Designing a nanobody against a PqqD family protein

Target sequence: MRKHKMAELGKIYRRNDNFVFRQIEGETILVPIRGNVGDLDCIYSLNPVGALVWEHLDGSQDLGAIKNRIAAEYDIADDKAETDLLLFIDEMKTIAAVMIPSL

Starting nanobody: QVQLVESGGGLVQAGDSLRLSCAASGRTENTLADGWFRQALGKEREFVAVIFGTSGATYYTDSVKGRFTISRDNAKNTVYLQMNSLKPEDTAVYYCARLLGKGSLTRISSSDFDYWGQGTQVTVSS

Here is the predicted structure of the unmutated complex.
Amino acid sequence: MRKHKMAELGKIYRRNDNFVFRQIEGETILVPIRGNVGDLDCIYSLNPVGALVWEHLDGSQDLGAIKNRIAAEYDIADDKAETDLLLFIDEMKTIAAVMIPSL
Amino acid sequence: QVQLVESGGGLVQAGDSLRLSCAASGRTENTLADGWFRQALGKEREFVAVIFGTSGATYYTDSVKGRFTISRDNAKNTVYLQMNSLKPEDTAVYYCARLLGKGSLTRISSSDFDYWGQGTQVTVSS
């Protein structure tokens, strides 16, 4: 379990360009460019932690670095930040909102 | 517990306007958004519009942009859908719904909304 999580924290992802990020009066929304990318009626709301993660999925930072930003910004335990991040990444992979860099 | 009651539906002609109301009662805490969905005969329920609970930001499906406006009156705990330039394609049962926050990512689709009204029929004749 812990070895698997450590291997995941070394992975690097980047945002899929088929999703448009919108910030409107404190709301953060992801909108697929064609409305049906991977799912049929897909708009998504991100809470502040989700928005922070999205902004750092730039293809150069590993998940460990992003976890550290969450823990520092929200003053929460490392294992909580790690768990929340990995769940969020799994959700983003499920909707194809993230991808491996240079592929 | 939340109850949602739609009203304002009816039979109108193409080009007409109609305003739907959604009176909510019960808790407002943890409300991420209120929205309108519609279901035409023989089709799946589809997203129409959403208004976010804290910011008041709005988002619309493409087919209604510029014609429909979602709004909220917090004093009356009521959400509205102003429908202008109605088309026969807008004929459907319209449902209001309430979405509670679900962590870092919340999908805005009919399967994710927590509370639903009973619906109000809108019929647009050509």

The target comes from a Deltaproteobacteria bacterium. The binder's CDR3 pairs backbone to backbone with the target strand running from Ile43 toward Asn47, next to a helix bearing Phe88 and Met92. CDR2 covers the neighboring target strands around Ile24, Glu27 and Ile29. All structures and binding outcomes here are predictions, with nothing measured.

Each step mutates the reference, the best binder so far. Numbering is sequential along each chain and follows no antibody scheme.

1. Q: What does S55N do in CDR2? A: It is predicted to impair binding. Ser55 lies against the target's Glu25 and hydrogen-bonds to Glu27, whereas the variant cannot be placed reliably. The longer amide may not fit that bond's geometry.

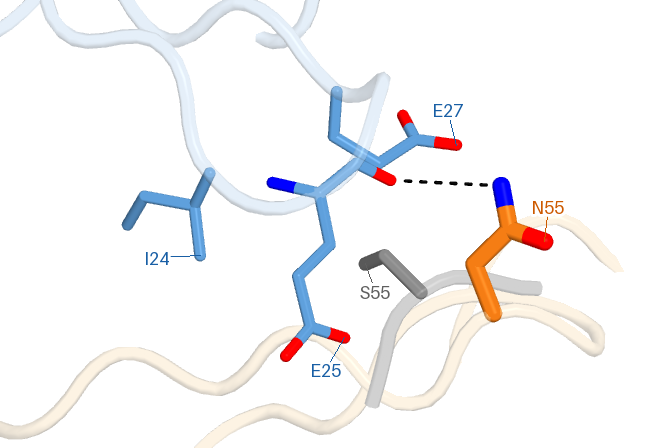
S55N near target Ile24, Glu25 and Glu27, with the old side chain gray, the new one orange and target residues blue. Each close-up shows one of several predicted models, with close polar atoms joined by dashes; some don't hold up in repeat predictions, and the text doesn't count them.

2. Q: How does L32F/G103L/S104L fare? A: It is computed to be strongly unfavorable. Leu32 in CDR1 only grazes the target, while Gly103 and Ser104 in CDR3 make backbone hydrogen bonds to its Asn47. With all three enlarged, no dependable complex emerges, and the cause cannot be singled out.

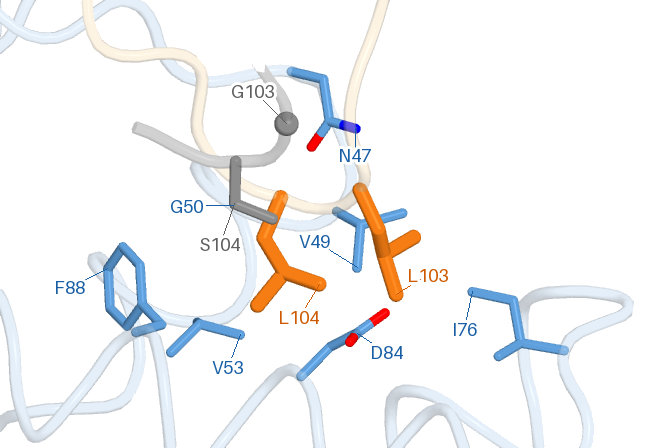
G103L and S104L near target Asn47, Val49 and Phe88.

3. Q: What follows from F52A in CDR2? A: Binding is predicted to be much weaker. Phe52 covers the target's Glu27, Ile29 and Ser45, and the variant has no clear placement. A lone methyl group probably leaves this surface poorly covered.

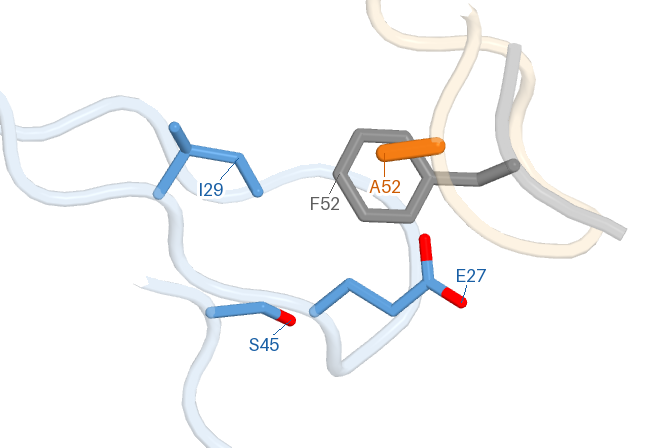
F52A beside target Glu27, Ile29 and Ser45.

4. Q: What about F52K/I108F/S109N? A: The trio is predicted to impair binding severely, leaving the complex uncertain. It puts a charge in place of the Phe52 ring, enlarges Ile108 where CDR3 pairs with target Ile43, and alters Ser109 near target Asp41. Their separate effects are unknown.

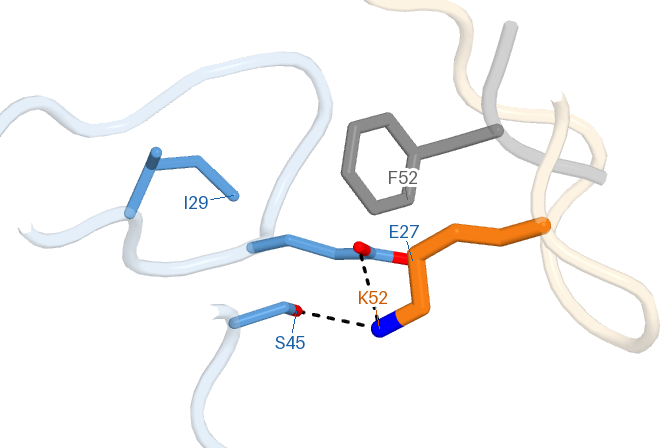
F52K beside target Glu27, Ile29 and Ser45.

5. Q: What is the effect of L32F/S104D/R107I? A: This variant is predicted to bind far more weakly, with no reliable position on the target. Ser104 touches target Phe88, and Arg107 rests against target Tyr44. A carboxylate beside Phe88 could be costly, but the other mutations may explain the loss.

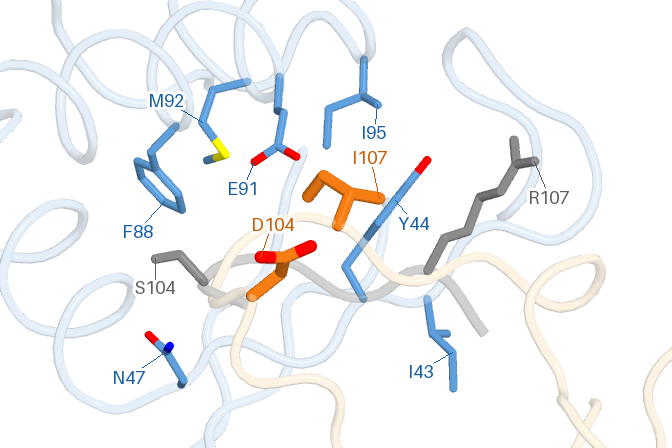
R107I and S104D, overlaid on the earlier pose, near target Tyr44, Asn47 and Phe88.

6. Q: How does S109K in CDR3 compare? A: It is predicted to improve binding and becomes the reference. Serine and lysine both merely brush the target's Asp41, and binder Phe52 loses contact with target Ser45. Charge attraction is conceivable, but the contacts do not explain the gain.

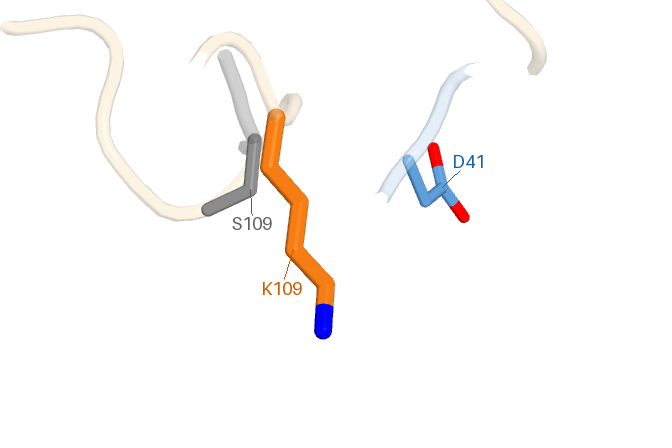
S109K beside target Asp41.

7. Q: What happens with F52K/Y59A/S104F? A: Together they are computed to be unfavorable. In CDR2, Lys52 loses target Ile29 and only skims Glu27, while Ala59 gives up target Ile43. Phe104 keeps the backbone bond to target Asn47 and reaches a largely hydrophobic pocket including Val49, Val53, Ile70 and Phe88. The CDR2 losses may outweigh that added contact.

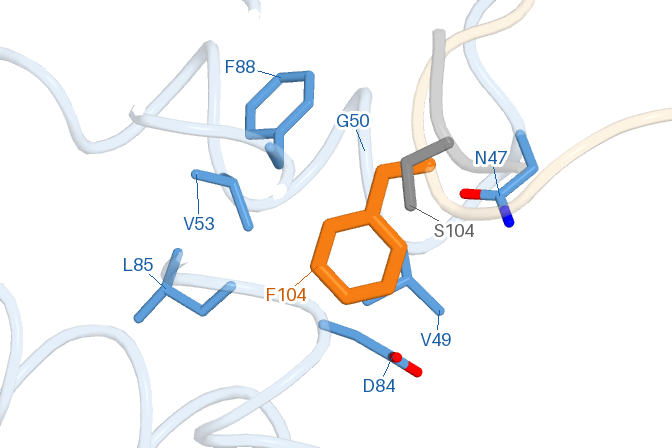
S104F among target Val49, Val53, Asp84 and Phe88.

8. Q: What does Y59N do by itself? A: A much weaker interaction is predicted, and the variant's placement is unresolved. Tyr59 lies against the target's Ile43, so its broad ring probably supplies hydrophobic cover that a short polar amide cannot.

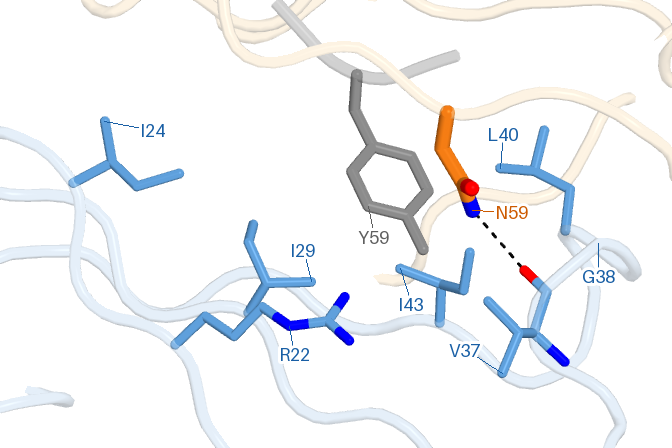
Y59N near target Ile29, Val37 and Ile43.

9. Q: What comes of F52M? A: The variant is predicted to bind more weakly. Met52 keeps target Glu27 but loses Ile29, and binder Ala57 leaves target Ile24 and Glu27. New contacts from binder Leu32, Thr54 and Ser55 apparently do not compensate, suggesting that shape matters here as well as hydrophobicity.

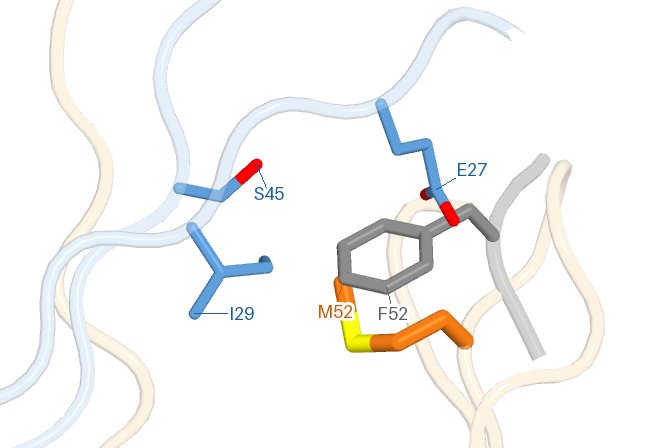
F52M beside target Glu27, Ile29 and Ser45.

10. Q: How does A57G/Y59S/S104T perform? A: It is computed to be highly unfavorable and yields no trustworthy complex. Two CDR2 side chains that meet target Ile24, Glu27 and Ile43 shrink, while position 104 gains a branch. Losing the Tyr59 ring could suffice, given step 8, but is not isolated here.

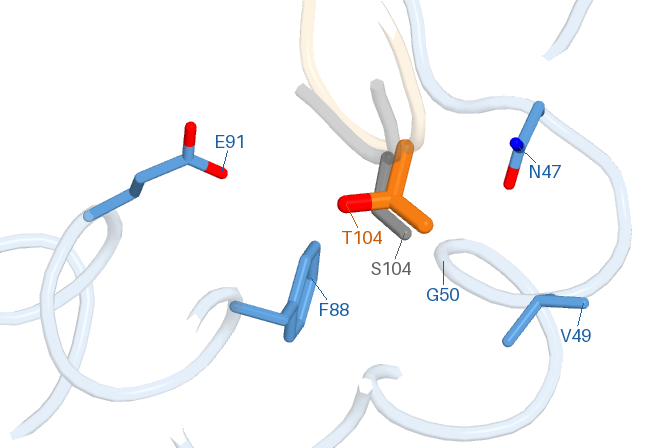
S104T near target Asn47, Val49 and Phe88.

11. Q: What does G103M do? A: It is predicted to impair binding greatly, and no settled arrangement appears. Gly103 bonds through its backbone to target Asn47. A side chain may crowd the loop or prevent a backbone shape that glycine adopts easily.

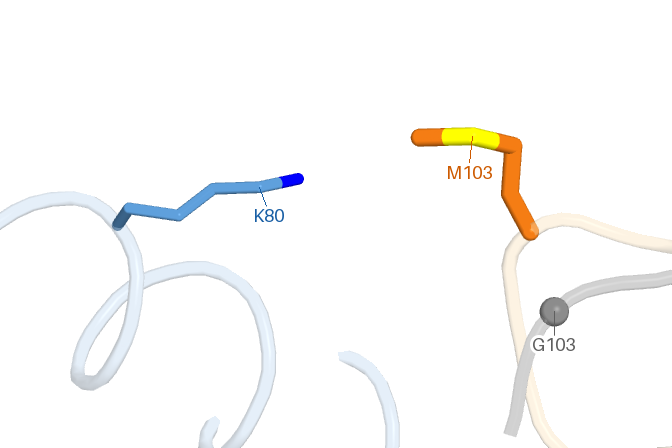
G103M, overlaid on the earlier pose, with target Lys80.

12. Q: What about L32F alone? A: Far weaker binding is predicted, without a convincing complex. Leu32 has only a glancing contact with target Ser45, which does not explain so large a loss, though a ring might crowd the neighboring loops. This mutation could also account for steps 2 and 5.

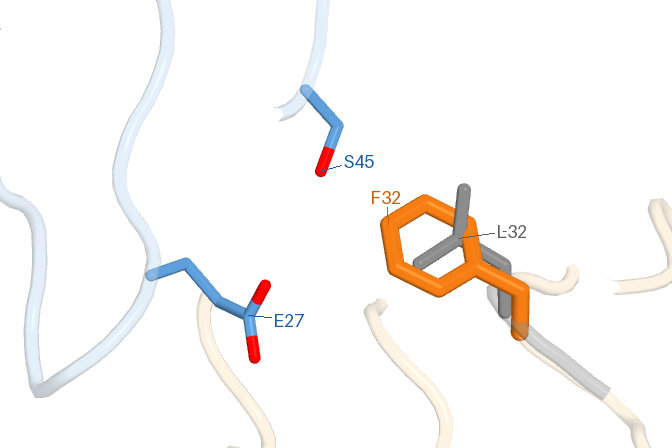
L32F, overlaid on the earlier pose, near target Glu27 and Ser45.

13. Q: What is the result of S104W? A: The variant is predicted to bind more tightly and becomes the reference. Trp104 retains serine's backbone bond to target Asn47 and contact with Phe88, and adds Val49, Ile70, Asp84 and Leu85. Binder Leu105 loses target Glu91. The indole probably helps by filling the pocket that phenylalanine reaches in step 7.

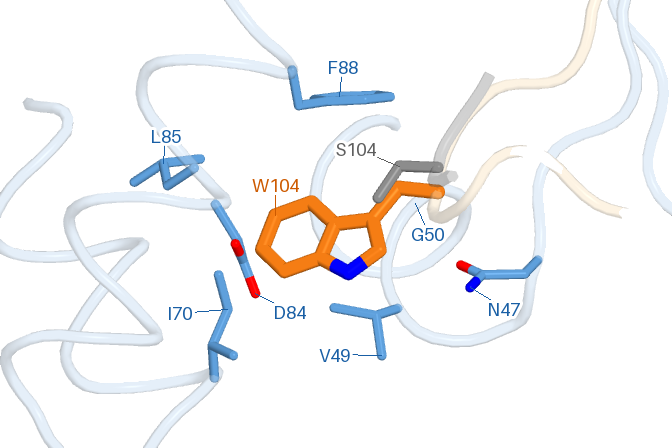
S104W among target Val49, Ile70, Leu85 and Phe88.

14. Q: How does A57I fare? A: Predicted binding is about unchanged, so the reference stays. Ile57 keeps target Ile24 and trades Glu27 for Arg22. Binder Leu32, Phe52 and Ser55 also gain contacts, showing that more contact need not mean a better prediction.

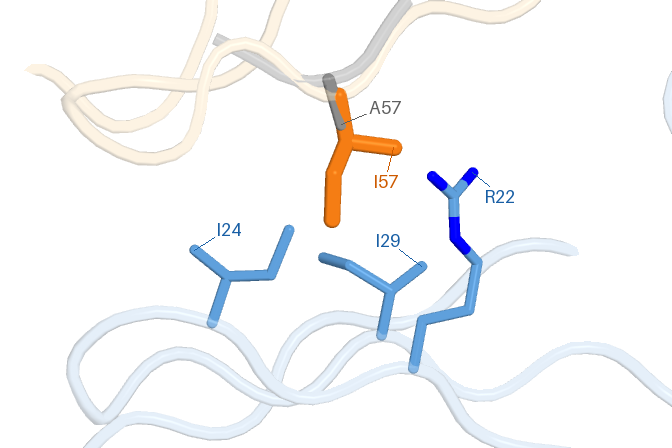
A57I, with the old binder overlaid on the new pose, near target Arg22, Ile24 and Ile29.

15. Q: What does T54N change in CDR2? A: It is computed to be roughly neutral and is not kept. Neither residue touches the target consistently, which probably explains why this polar swap matters little.

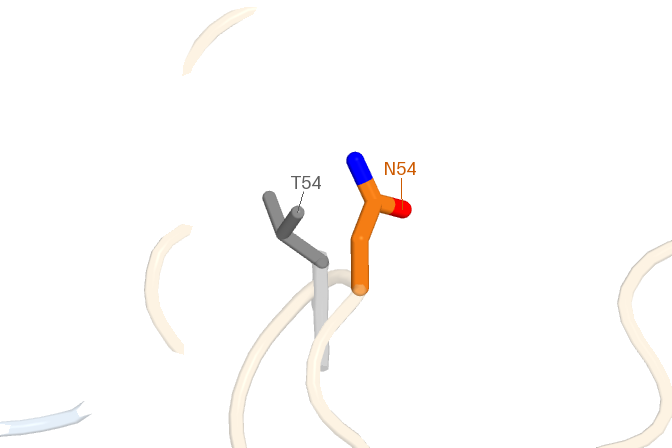
T54N, with no target residue close enough to draw.

16. Q: What follows from F52P/A57I/I108V? A: The combination is predicted to improve binding and becomes the reference. Pro52 trades target Glu27 for Ile43 while keeping Ile29, and Ile57 meets target Arg22, Ile24 and Ile29. Val108 preserves the pairing with target Ile43. Binder Val50 now reaches target Leu40, and the Thr54 backbone bonds to target Glu27. Proline may reshape CDR2 into a closer fit, but since A57I alone is neutral and the others are not tested singly, credit goes to the set.

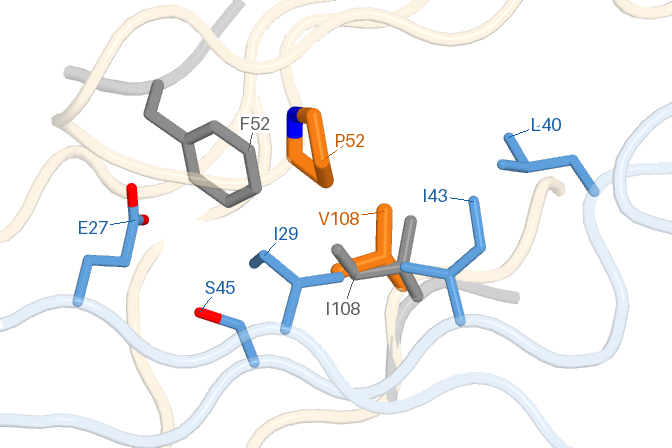
F52P and I108V near target Ile29, Leu40 and Ile43.

17. Q: What happens on reverting with K109S? A: Little change in binding is predicted, and lysine stays. Lys109 now rests against target Asp41, whereas serine hydrogen-bonds to the backbone of target Leu40. Binder Thr54 also gains a bond to target Glu27. The charge appears dispensable in this setting.

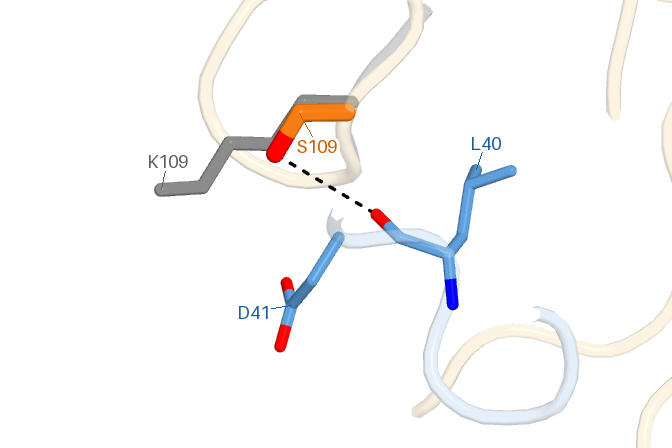
K109S beside target Leu40 and Asp41.

18. Q: What is the effect of V108P? A: It is computed to be strongly unfavorable, with no credible placement. Val108 pairs with the backbone of target Ile43. Proline lacks an amide hydrogen and restricts the chain, so it probably breaks that pairing.

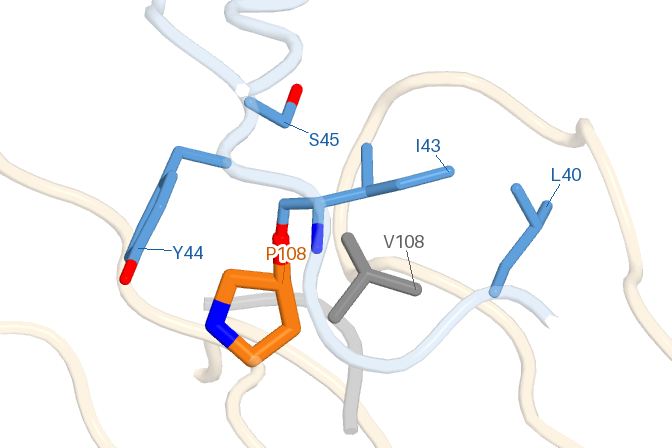
V108P near target Ile43, Tyr44 and Ser45.

The best design comes from step 16. It carries F52P/A57I/S104W/I108V/S109K and is predicted to bind far more tightly than the start, with a confidently modelled interface.

Final nanobody: QVQLVESGGGLVQAGDSLRLSCAASGRTENTLADGWFRQALGKEREFVAVIPGTSGITYYTDSVKGRFTISRDNAKNTVYLQMNSLKPEDTAVYYCARLLGKGWLTRVKSSDFDYWGQGTQVTVSS

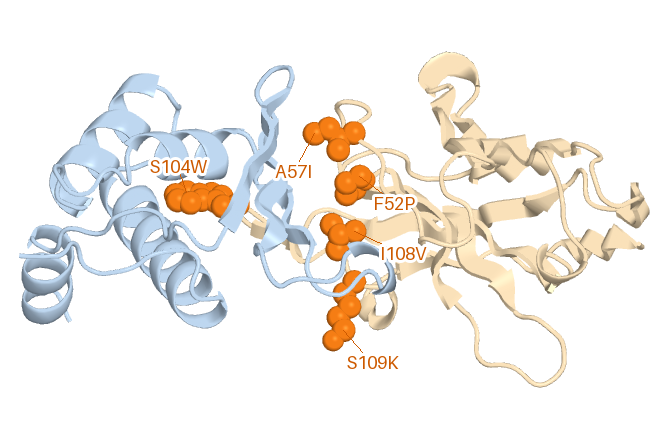
The final complex, with the target pale blue, the binder pale orange and side chains that differ from the start as orange spheres.

The predictions favor a CDR3 that pairs with the target's backbone at Ile43, Ser45 and Asn47. On the binder, that means keeping Gly103, a branched aliphatic residue at 108 and Leu105 against target Tyr44, Leu46 and Met92. They also favor a large aromatic at 104, with tryptophan filling the pocket of target Val49, Ile70, Leu85 and Phe88.

In CDR2, the predictions favor fitted hydrophobic cover over target Ile24, Ile29 and Ile43, from Tyr59 and either Phe52 or, in the best combination, Pro52 with Ile57 and Val108. Small, polar Ser55 suits target Glu27. Binder Phe37, Phe47, Val50 and Phe113 surround target Leu40 in the final model, though none is tested by mutation. Positions 54 and 109 tolerate some polar swaps.

The computed results argue against phenylalanine at 32, alanine or methionine at 52, asparagine at 55 or 59, methionine at 103 and proline at 108.